The target is a nuclear transport factor 2 family protein from Actinomycetota, possibly a single domain of it: MNPRRLTYTSALERWDRDGIVDALSEDVVIHVAVHDGAMPGKDIARFLFGVLAEELGPMHVTDEIMEDHKAVVLFETSIGEHTAQGLNVMTLDPAGAITELTVFFRPLESLQRIADVIGARMAARFGPAPP

The starting binder is a nanobody, numbered sequentially along its chain: DVQLVESGGGLVQPGGSLRLSCAASESIAGIRVLAWYRQGPGEQRELVAVILNKGNALYADSVKGRFTISRDNAKNMVYLLMSNLRPEDTAVYYCNRSSSDPWGQGTQVTVSS

The predicted pose of the binder on its target:
């Protein structure tokens, strides 16, 4: 039994977008798995988790590790017929809101599929200045 | 409680340029995320651009390549440089930390021939 579970983790496992976003600070920064750019702010995060909920399969959290202001959540999911393992590394503020969230995925095939599908939807809505 | 006051709007012809300014009542150096939003006639307010305190910026696809957000922490200013303006850019523009914070009066940009 895990006596301490973040509200983020429970919301993630249900693909509850509002619950996920409510767990984030207003100035959250998300570091996505598929490129070096950052996704700043809760408004962009809401769009991102909406896309994720639509494109990823059922979420199964396998582990949650918490220490002070840090949390790590390990999970399994899928994109299309590709299974994926993922990892969120999170920094929490004193109120327990997530201020930094870094996303990792494996294996390479699943990460590539995520980049192709989810990355395209994100890029169609938001992006950096052209070179 | 930081106050953000928008200015620099006006009437401009299609293809023209404007620079919007957002003056903060307090230091913005510690504010990680600052953004410009806009609301056109009969439309919902939308995020236009966002800038991180480390300088990274993201833009809505509709303005990418035409608009540039910047911040000057020494002057407590956020800017939106708008170029190649189009009639659909007509809106009231707002500066804010997030859509959850109270909105200022904004500054009107009208793009018309």
């Amino acid at each position: 039994m895990n006596p301490r579970r973040l509200t983020y983790t429970s919301a993630l496992e249900r693909w509850d977008r509002d619950g996920i976003v409510d767990a984030l600070s207003e100035d959250v920064v998300i570091h996505v798995a598929v490129h070096d750019g950052a996704m700043p702010g809760k408004d962009i995060a809401r769009f991102l988790f909406g896309v994720l909920a639509e494109e990823l399969g059922p979420m199964h959290v396998t582990d949650e590790i918490m220490e002070d202001h840090k949390a790590v959540v390990l999970f399994e999911t899928s994109i299309g017929e590709h299974t994926a393992q993922g990892l969120n590394v999170m920094t929490l503020d004193p109120a327990g809101a997530i201020t930094e969230l870094t996303v990792f995925f494996r294996p390479l095939e699943s990460l590539q599929r995520i980049a192709d599908v989810i990355g395209a939807r994100m890029a169609a809505r938001f992006g950096p200045a052209p070179p | 409680d930081v106050q953000l006051v928008e200015s620099g709007g006006g009437l401009v012809q299609p293809g023209g340029s404007l620079r919007l300014s957002c003056a903060a009542s307090e230091s913005i150096a510690g504010i990680r995320v600052l953004a410009w939003y806009r609301q056109g006639p009969g439309e919902q307010r939308e995020l236009v651009a966002v800038i991180l305190n480390k300088g990274n910026a993201l833009y809505a696809d509709s303005v990418k390549g035409r608009f540039t957000i910047s911040r000057d922490n020494a002057k407590n200013m956020v800017y939106l440089l708008m170029s190649n303006l189009r009639p659909e850019d007509t809106a009231v523009y707002y500066c804010n930390r997030s859509s959850s914070d109270p909105w200022g009066q904004g500054t009107q940009v009208t793009v018309s021939s």

The site on the target spans an acidic loop at Glu26 and Asp27, the stretch from Ala38 to Ile44, a strand bearing Glu100, and a proline-rich tail. All structures and binding outcomes here are computed, and none has been measured. Each candidate modifies the running best and is compared with it.

What happens with Tyr59→Arg and Ser99→Pro? In CDR2, Tyr59 lies against target Pro128 and Ala129 and shares a backbone hydrogen bond with target Gly127, while Ser99 in CDR3 hydrogen-bonds to target Asp43. This candidate is expected to be a much weaker binder, and no reliable pose emerges. Proline lacks serine's hydroxyl and backbone NH, but either change could be responsible.

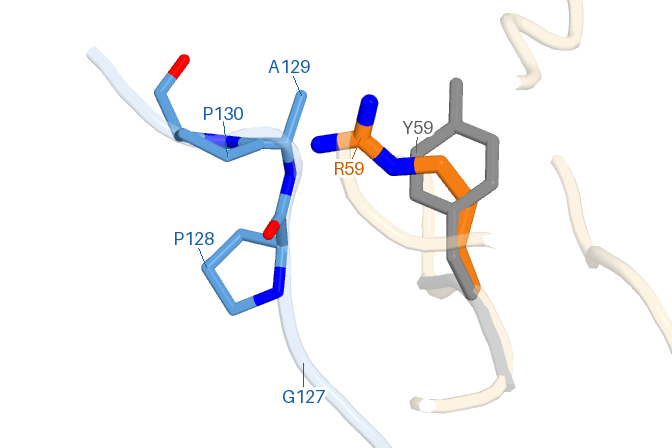
Tyr59→Arg overlaid on the earlier pose near target Gly127 to Pro130, with the old side chain gray, the new one orange and target residues blue. Each close-up shows one of several predicted models, with close polar atoms joined by dashes; the description keeps to bonds found in a majority of the models.

How about Arg32→Ile with Leu58→Ser? Arg32 in CDR1 forms a salt bridge with target Glu100, and Leu58 in CDR2 nestles among target Met39, Pro40, Ile44, Gly127 and Pro128. The pair is predicted to weaken binding greatly. The model finds no convincing placement, perhaps because a charged contact and a hydrophobic one go together.

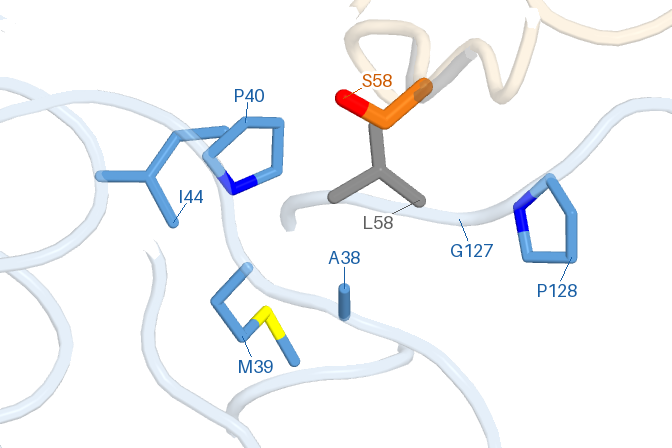
Leu58→Ser overlaid on the earlier pose beside target Met39, Pro40, Ile44 and Pro128.

What if Val33→Ile, Leu52→Asp, Leu58→Ala and Ser98→Arg come together? Val33 in CDR1, Leu52 in CDR2 and Leu58 all touch target Pro40, while Ser98 in CDR3 hydrogen-bonds to target Glu26. The combination is predicted to be very harmful. With the pose uncertain, no single change can be blamed.

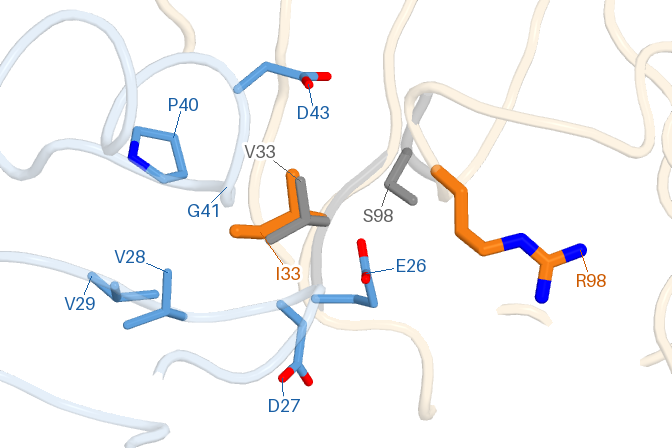
Val33→Ile and Ser98→Arg overlaid on the earlier pose near target Glu26, Asp27, Pro40 and Asp43.

What does Arg32→Lys do alone? Besides reaching target Glu100, the arginine rests against target Asp27 and Val29 and hydrogen-bonds to the backbone of target Thr99. The change is predicted to weaken binding. Lysine keeps all these contacts, so the cause is unclear, though arginine's broad guanidinium group may hold them better.

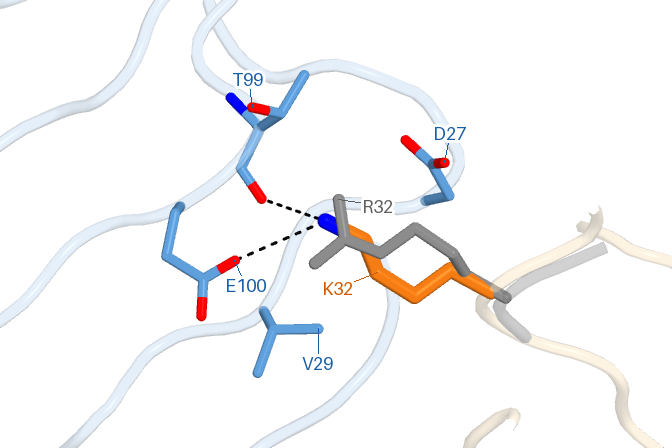
Arg32→Lys with target Asp27, Val29, Thr99 and Glu100.

And Asp101→Gly, at a CDR3 position with no lasting target contact? It is predicted to be harmless, with no gain either, and is not kept. Glycine makes no contact of its own. Binder Ser99 loses its hydrogen bonds to target Asp43, while framework Leu47 now touches that residue, which may compensate.

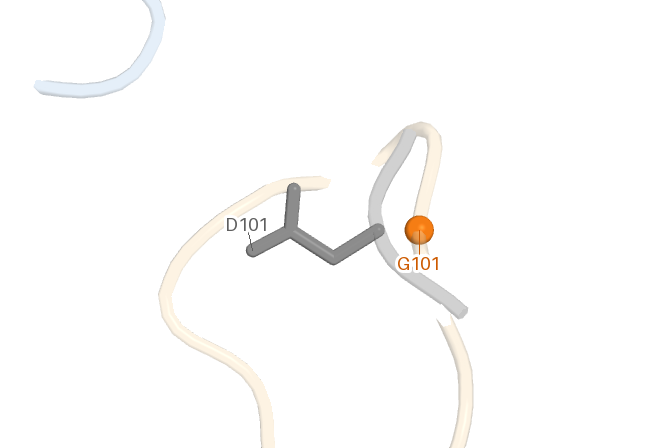
Asp101→Gly, with no target residue close enough to draw.

How do Leu52→Gly and Ser98→Asp fare, replacing contacts with target Pro40 and Glu26, respectively? A weaker binder is expected. Gly52 only grazes the proline, and Asp98 meets target Glu26 and Lys42 while sitting near the negative charge of target Asp43. Lost packing or repulsion could each contribute.

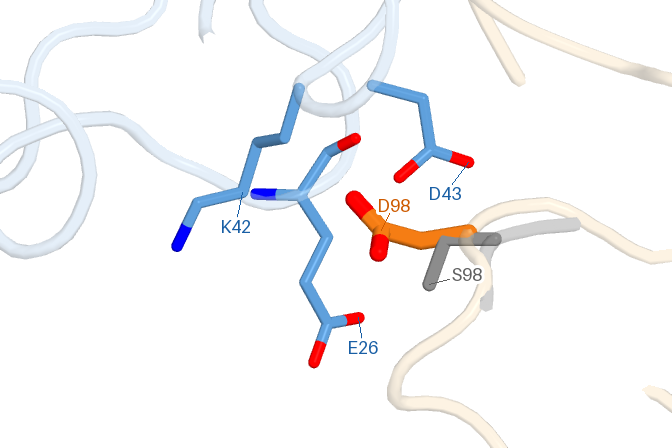
Ser98→Asp with target Glu26, Lys42 and Asp43.

What about Leu52→Asp by itself, where leucine leans on target Pro40? It is predicted to strengthen binding, and this candidate becomes the running best. Aspartate still touches the proline. Elsewhere, binder Arg32 gains a salt bridge with target Asp27 and binder Val50 reaches target Ile44, although binder Ser100 loses a hydrogen bond to target Glu26. The benefit may therefore be indirect.

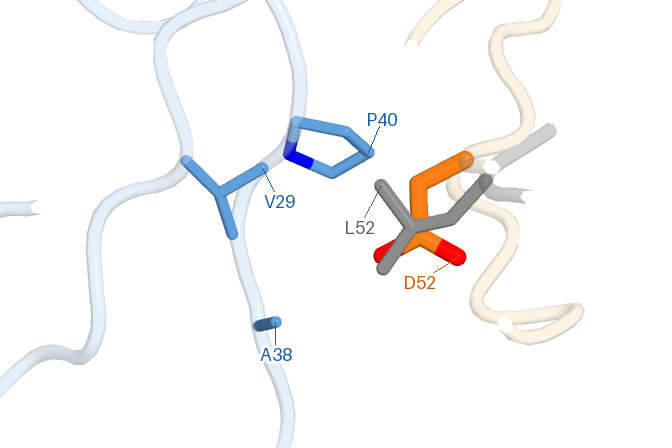
Leu52→Asp with target Val29, Ala38 and Pro40.

What comes of Ala29→Leu, Asp52→Leu, Ala57→Thr and Asp101→Gly? Asp52 touches target Pro40, Ala57 in CDR2 skims target Gly127 and Pro128, and neither Ala29 in CDR1 nor Asp101 makes steady contact. This candidate is expected to be a far weaker binder, with no dependable pose. Undoing the gain at position 52 probably contributes, but the other changes may too.

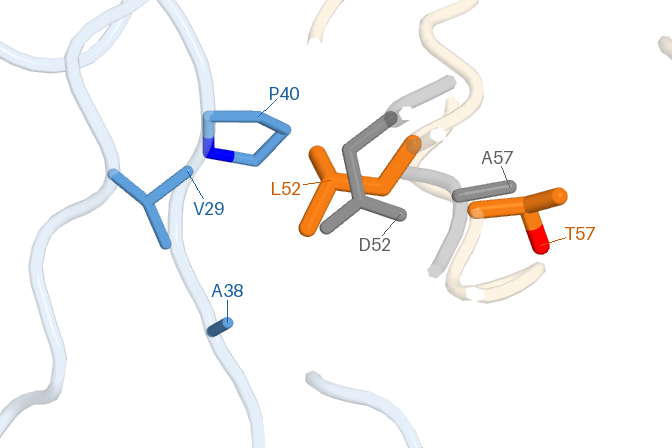
Asp52→Leu and Ala57→Thr, with target Val29, Ala38 and Pro40.

How does Ser98→Arg do alone, in place of the serine that hydrogen-bonds to target Glu26? The prediction is that it weakens binding sharply. Arginine touches the glutamate without forming a salt bridge. Binder Ser99 loses its backbone bond to target Asp43, and binder Val50 leaves target Ile44. Despite the complementary charge, arginine may be too bulky here.

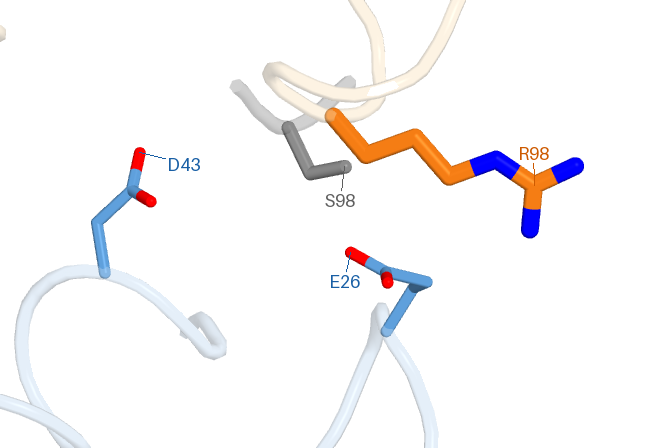
Ser98→Arg with target Glu26 and Asp43.

Does Asp52→Asn, beside target Pro40, make a difference? It is predicted to be harmful. Asparagine has nearly the same shape and keeps the proline contact. That suggests the negative charge matters, although the contacts reveal no partner for it.

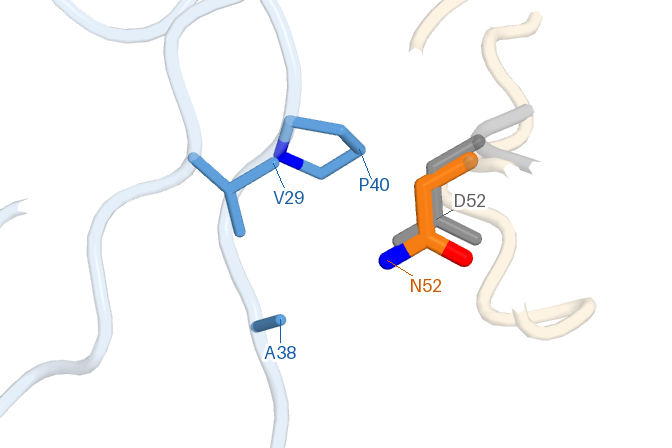
Asp52→Asn with target Val29, Ala38 and Pro40.

What of Asn56→His, where CDR2 rests against target Ala38? Predicted binding is essentially unchanged, and the running best stays. Histidine makes the same contact, so this spot seems to have room for a ring without rewarding it.

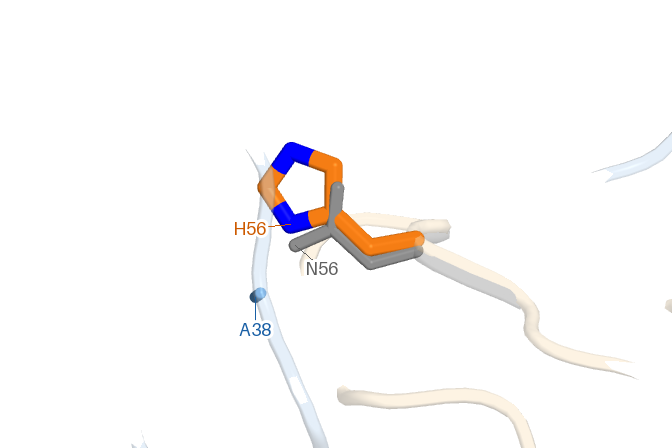
Asn56→His with target Ala38.

What follows from Ala57→Thr with Ser99→Ala? Ala57 brushes the target's tail, and Ser99 hydrogen-bonds to target Asp43. Together they are predicted to be very harmful. Thr57 makes no steady contact, Ala99 hardly reaches the aspartate, and binder Leu58 shifts from target Pro40 and Gly127 toward Phe126. The missing hydroxyl may matter, but Ser99 lost its bonds harmlessly with Asp101→Gly, so the CDR2 shift is also a suspect.

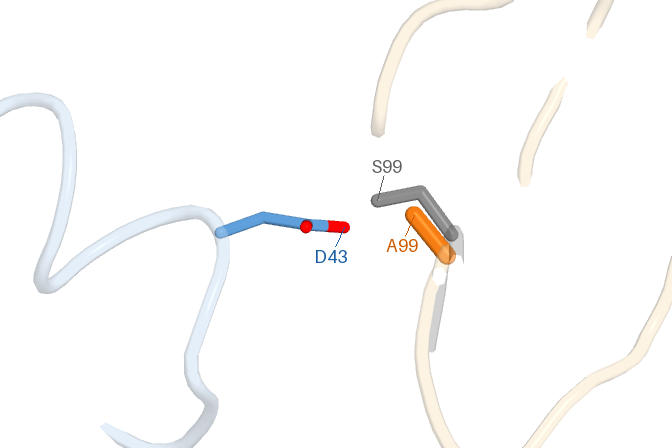
Ser99→Ala with target Asp43.

What do Ala29→Ser, Asn53→Asp, Leu58→Met and Ser100→Asp do together? Ala29 and CDR2's Asn53 have no steady target contact, Leu58 sits between target Pro40 and the tail, and Ser100 in CDR3 grazes target Glu26. The result is expected to be a stronger binder and becomes the running best.

Asp100 forms a salt bridge with target Lys42, despite the like charge of Glu26 nearby. Met58 trades target Met39 and Pro40 for Phe126, while Ser29 and Asp53 make no steady contact. Binder Arg32 swaps its salt bridge with target Asp27 for backbone hydrogen bonds. The Lys42 pairing is a plausible source of the gain, but no change is isolated.

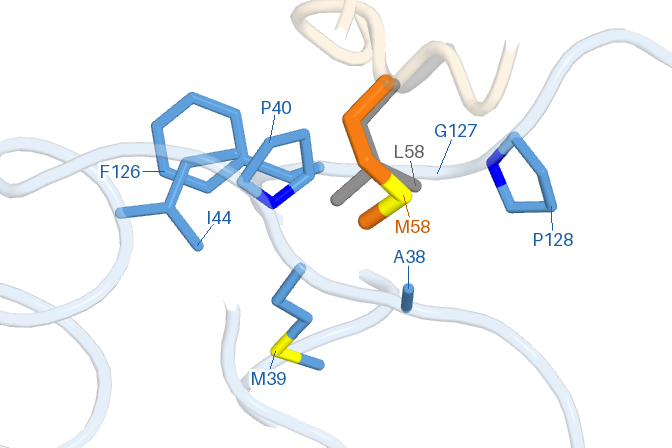
Leu58→Met with target Met39, Pro40, Ile44, Phe126 and Pro128.

How about Arg32→Asn with Asn56→Met? Arg32 spans target Asp27, Val29, Thr99 and Glu100, and Asn56 touches target Ala38. Binding is predicted to weaken considerably. Asn32 keeps only its contacts with Asp27, and Met56 just skims target Gly37, Ala38 and Pro40. Asparagine is probably too short to reach the strand, though methionine may share the blame.

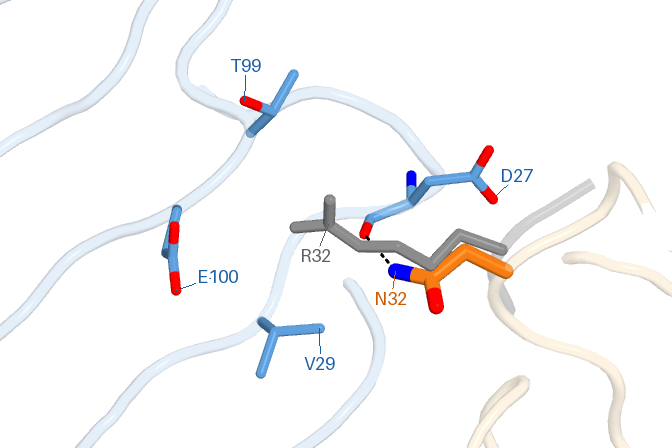
Arg32→Asn with target Asp27, Val29, Thr99 and Glu100.

Does Arg32→Lys behave differently in this background, where arginine has backbone hydrogen bonds with target Asp27 and Thr99? Again a weaker binder is expected. Lysine still touches Asp27 and pairs with target Glu100, but loses those hydrogen bonds and the contact with target Val29. Positive charge alone seems insufficient.

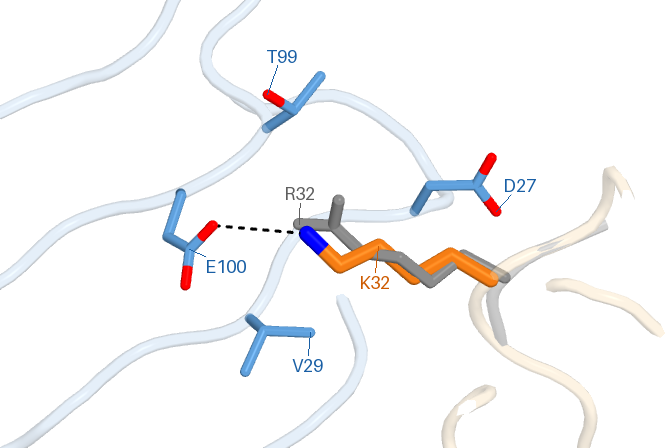
Arg32→Lys with target Asp27, Val29, Thr99 and Glu100.

What about Gly30→Arg, where CDR1 lightly touches target Asp27? The change is predicted to be harmless but no help, and it is set aside. Arginine finds no steady partner and may simply point into solvent.

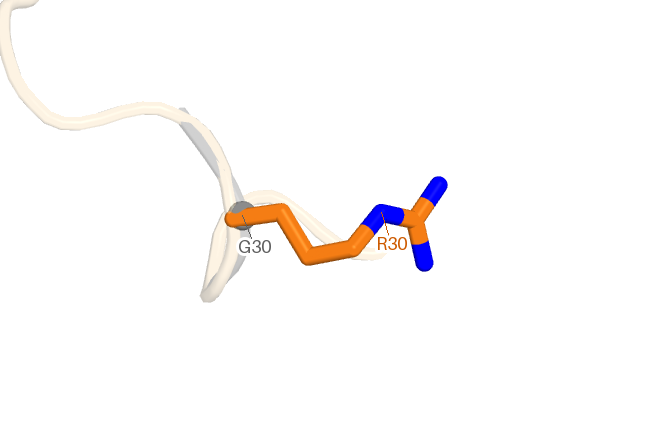
Gly30→Arg, with no target residue close enough to draw.

And Gly30→Asn with Met58→Leu? Gly30 brushes target Asp27, while Met58 lies against target Ile44 and Phe126 to Pro128. The pair is predicted to be helpful and is carried forward. Asn30 remains a glancing contact. Leu58 gives up Phe126 but regains target Met39 and Pro40, and framework Lys64 reaches target Pro128. Branched leucine may fit this hollow better, though the two changes are not tested separately.

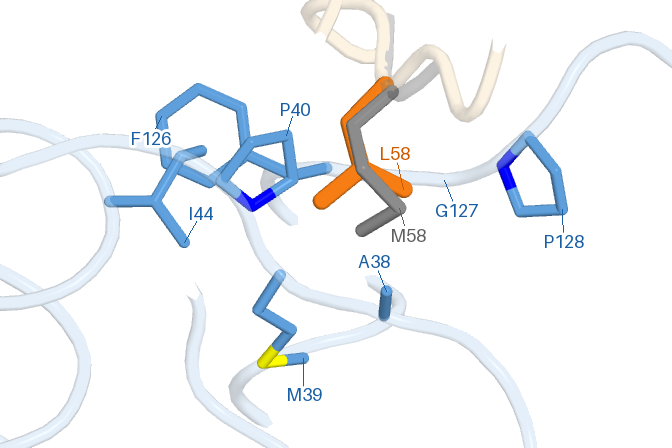
Met58→Leu with target Met39, Pro40, Ile44, Phe126 and Pro128.

That candidate is the overall best, expected to be a much stronger binder than the start, with a confidently modelled interface. It carries Ala29→Ser, Gly30→Asn, Leu52→Asp, Asn53→Asp and Ser100→Asp: DVQLVESGGGLVQPGGSLRLSCAASESISNIRVLAWYRQGPGEQRELVAVIDDKGNALYADSVKGRFTISRDNAKNMVYLLMSNLRPEDTAVYYCNRSSDDPWGQGTQVTVSS

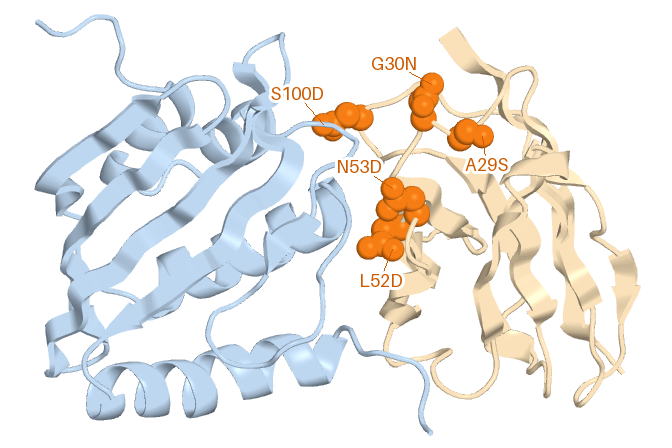
The final complex, with the target pale blue, the binder pale orange and side chains that differ from the start as orange spheres.

Against this target, the predictions favor arginine at binder position 32, reaching from target Asp27 to Thr99 and Glu100, and aspartate over leucine or asparagine at 52. The best model covers the hydrophobic patch around target Pro40 and Ile44 with binder Val33, Leu47, Val50 and Leu58, and holds the tail with Tyr59, Asp61 and Lys64. In CDR3, it uses small serines at 98 and 99 to hydrogen-bond with target Glu26 and Asp43, while Asp100 pairs with target Lys42 and Arg46.

Binder positions 30, 56 and 101 each tolerate a substitution. The predictions argue against lysine at 32, arginine at 98 and, less certainly because they come with other changes, shorter residues at 32 or 58, aspartate at 98, threonine at 57 and loss of the hydroxyl at 99.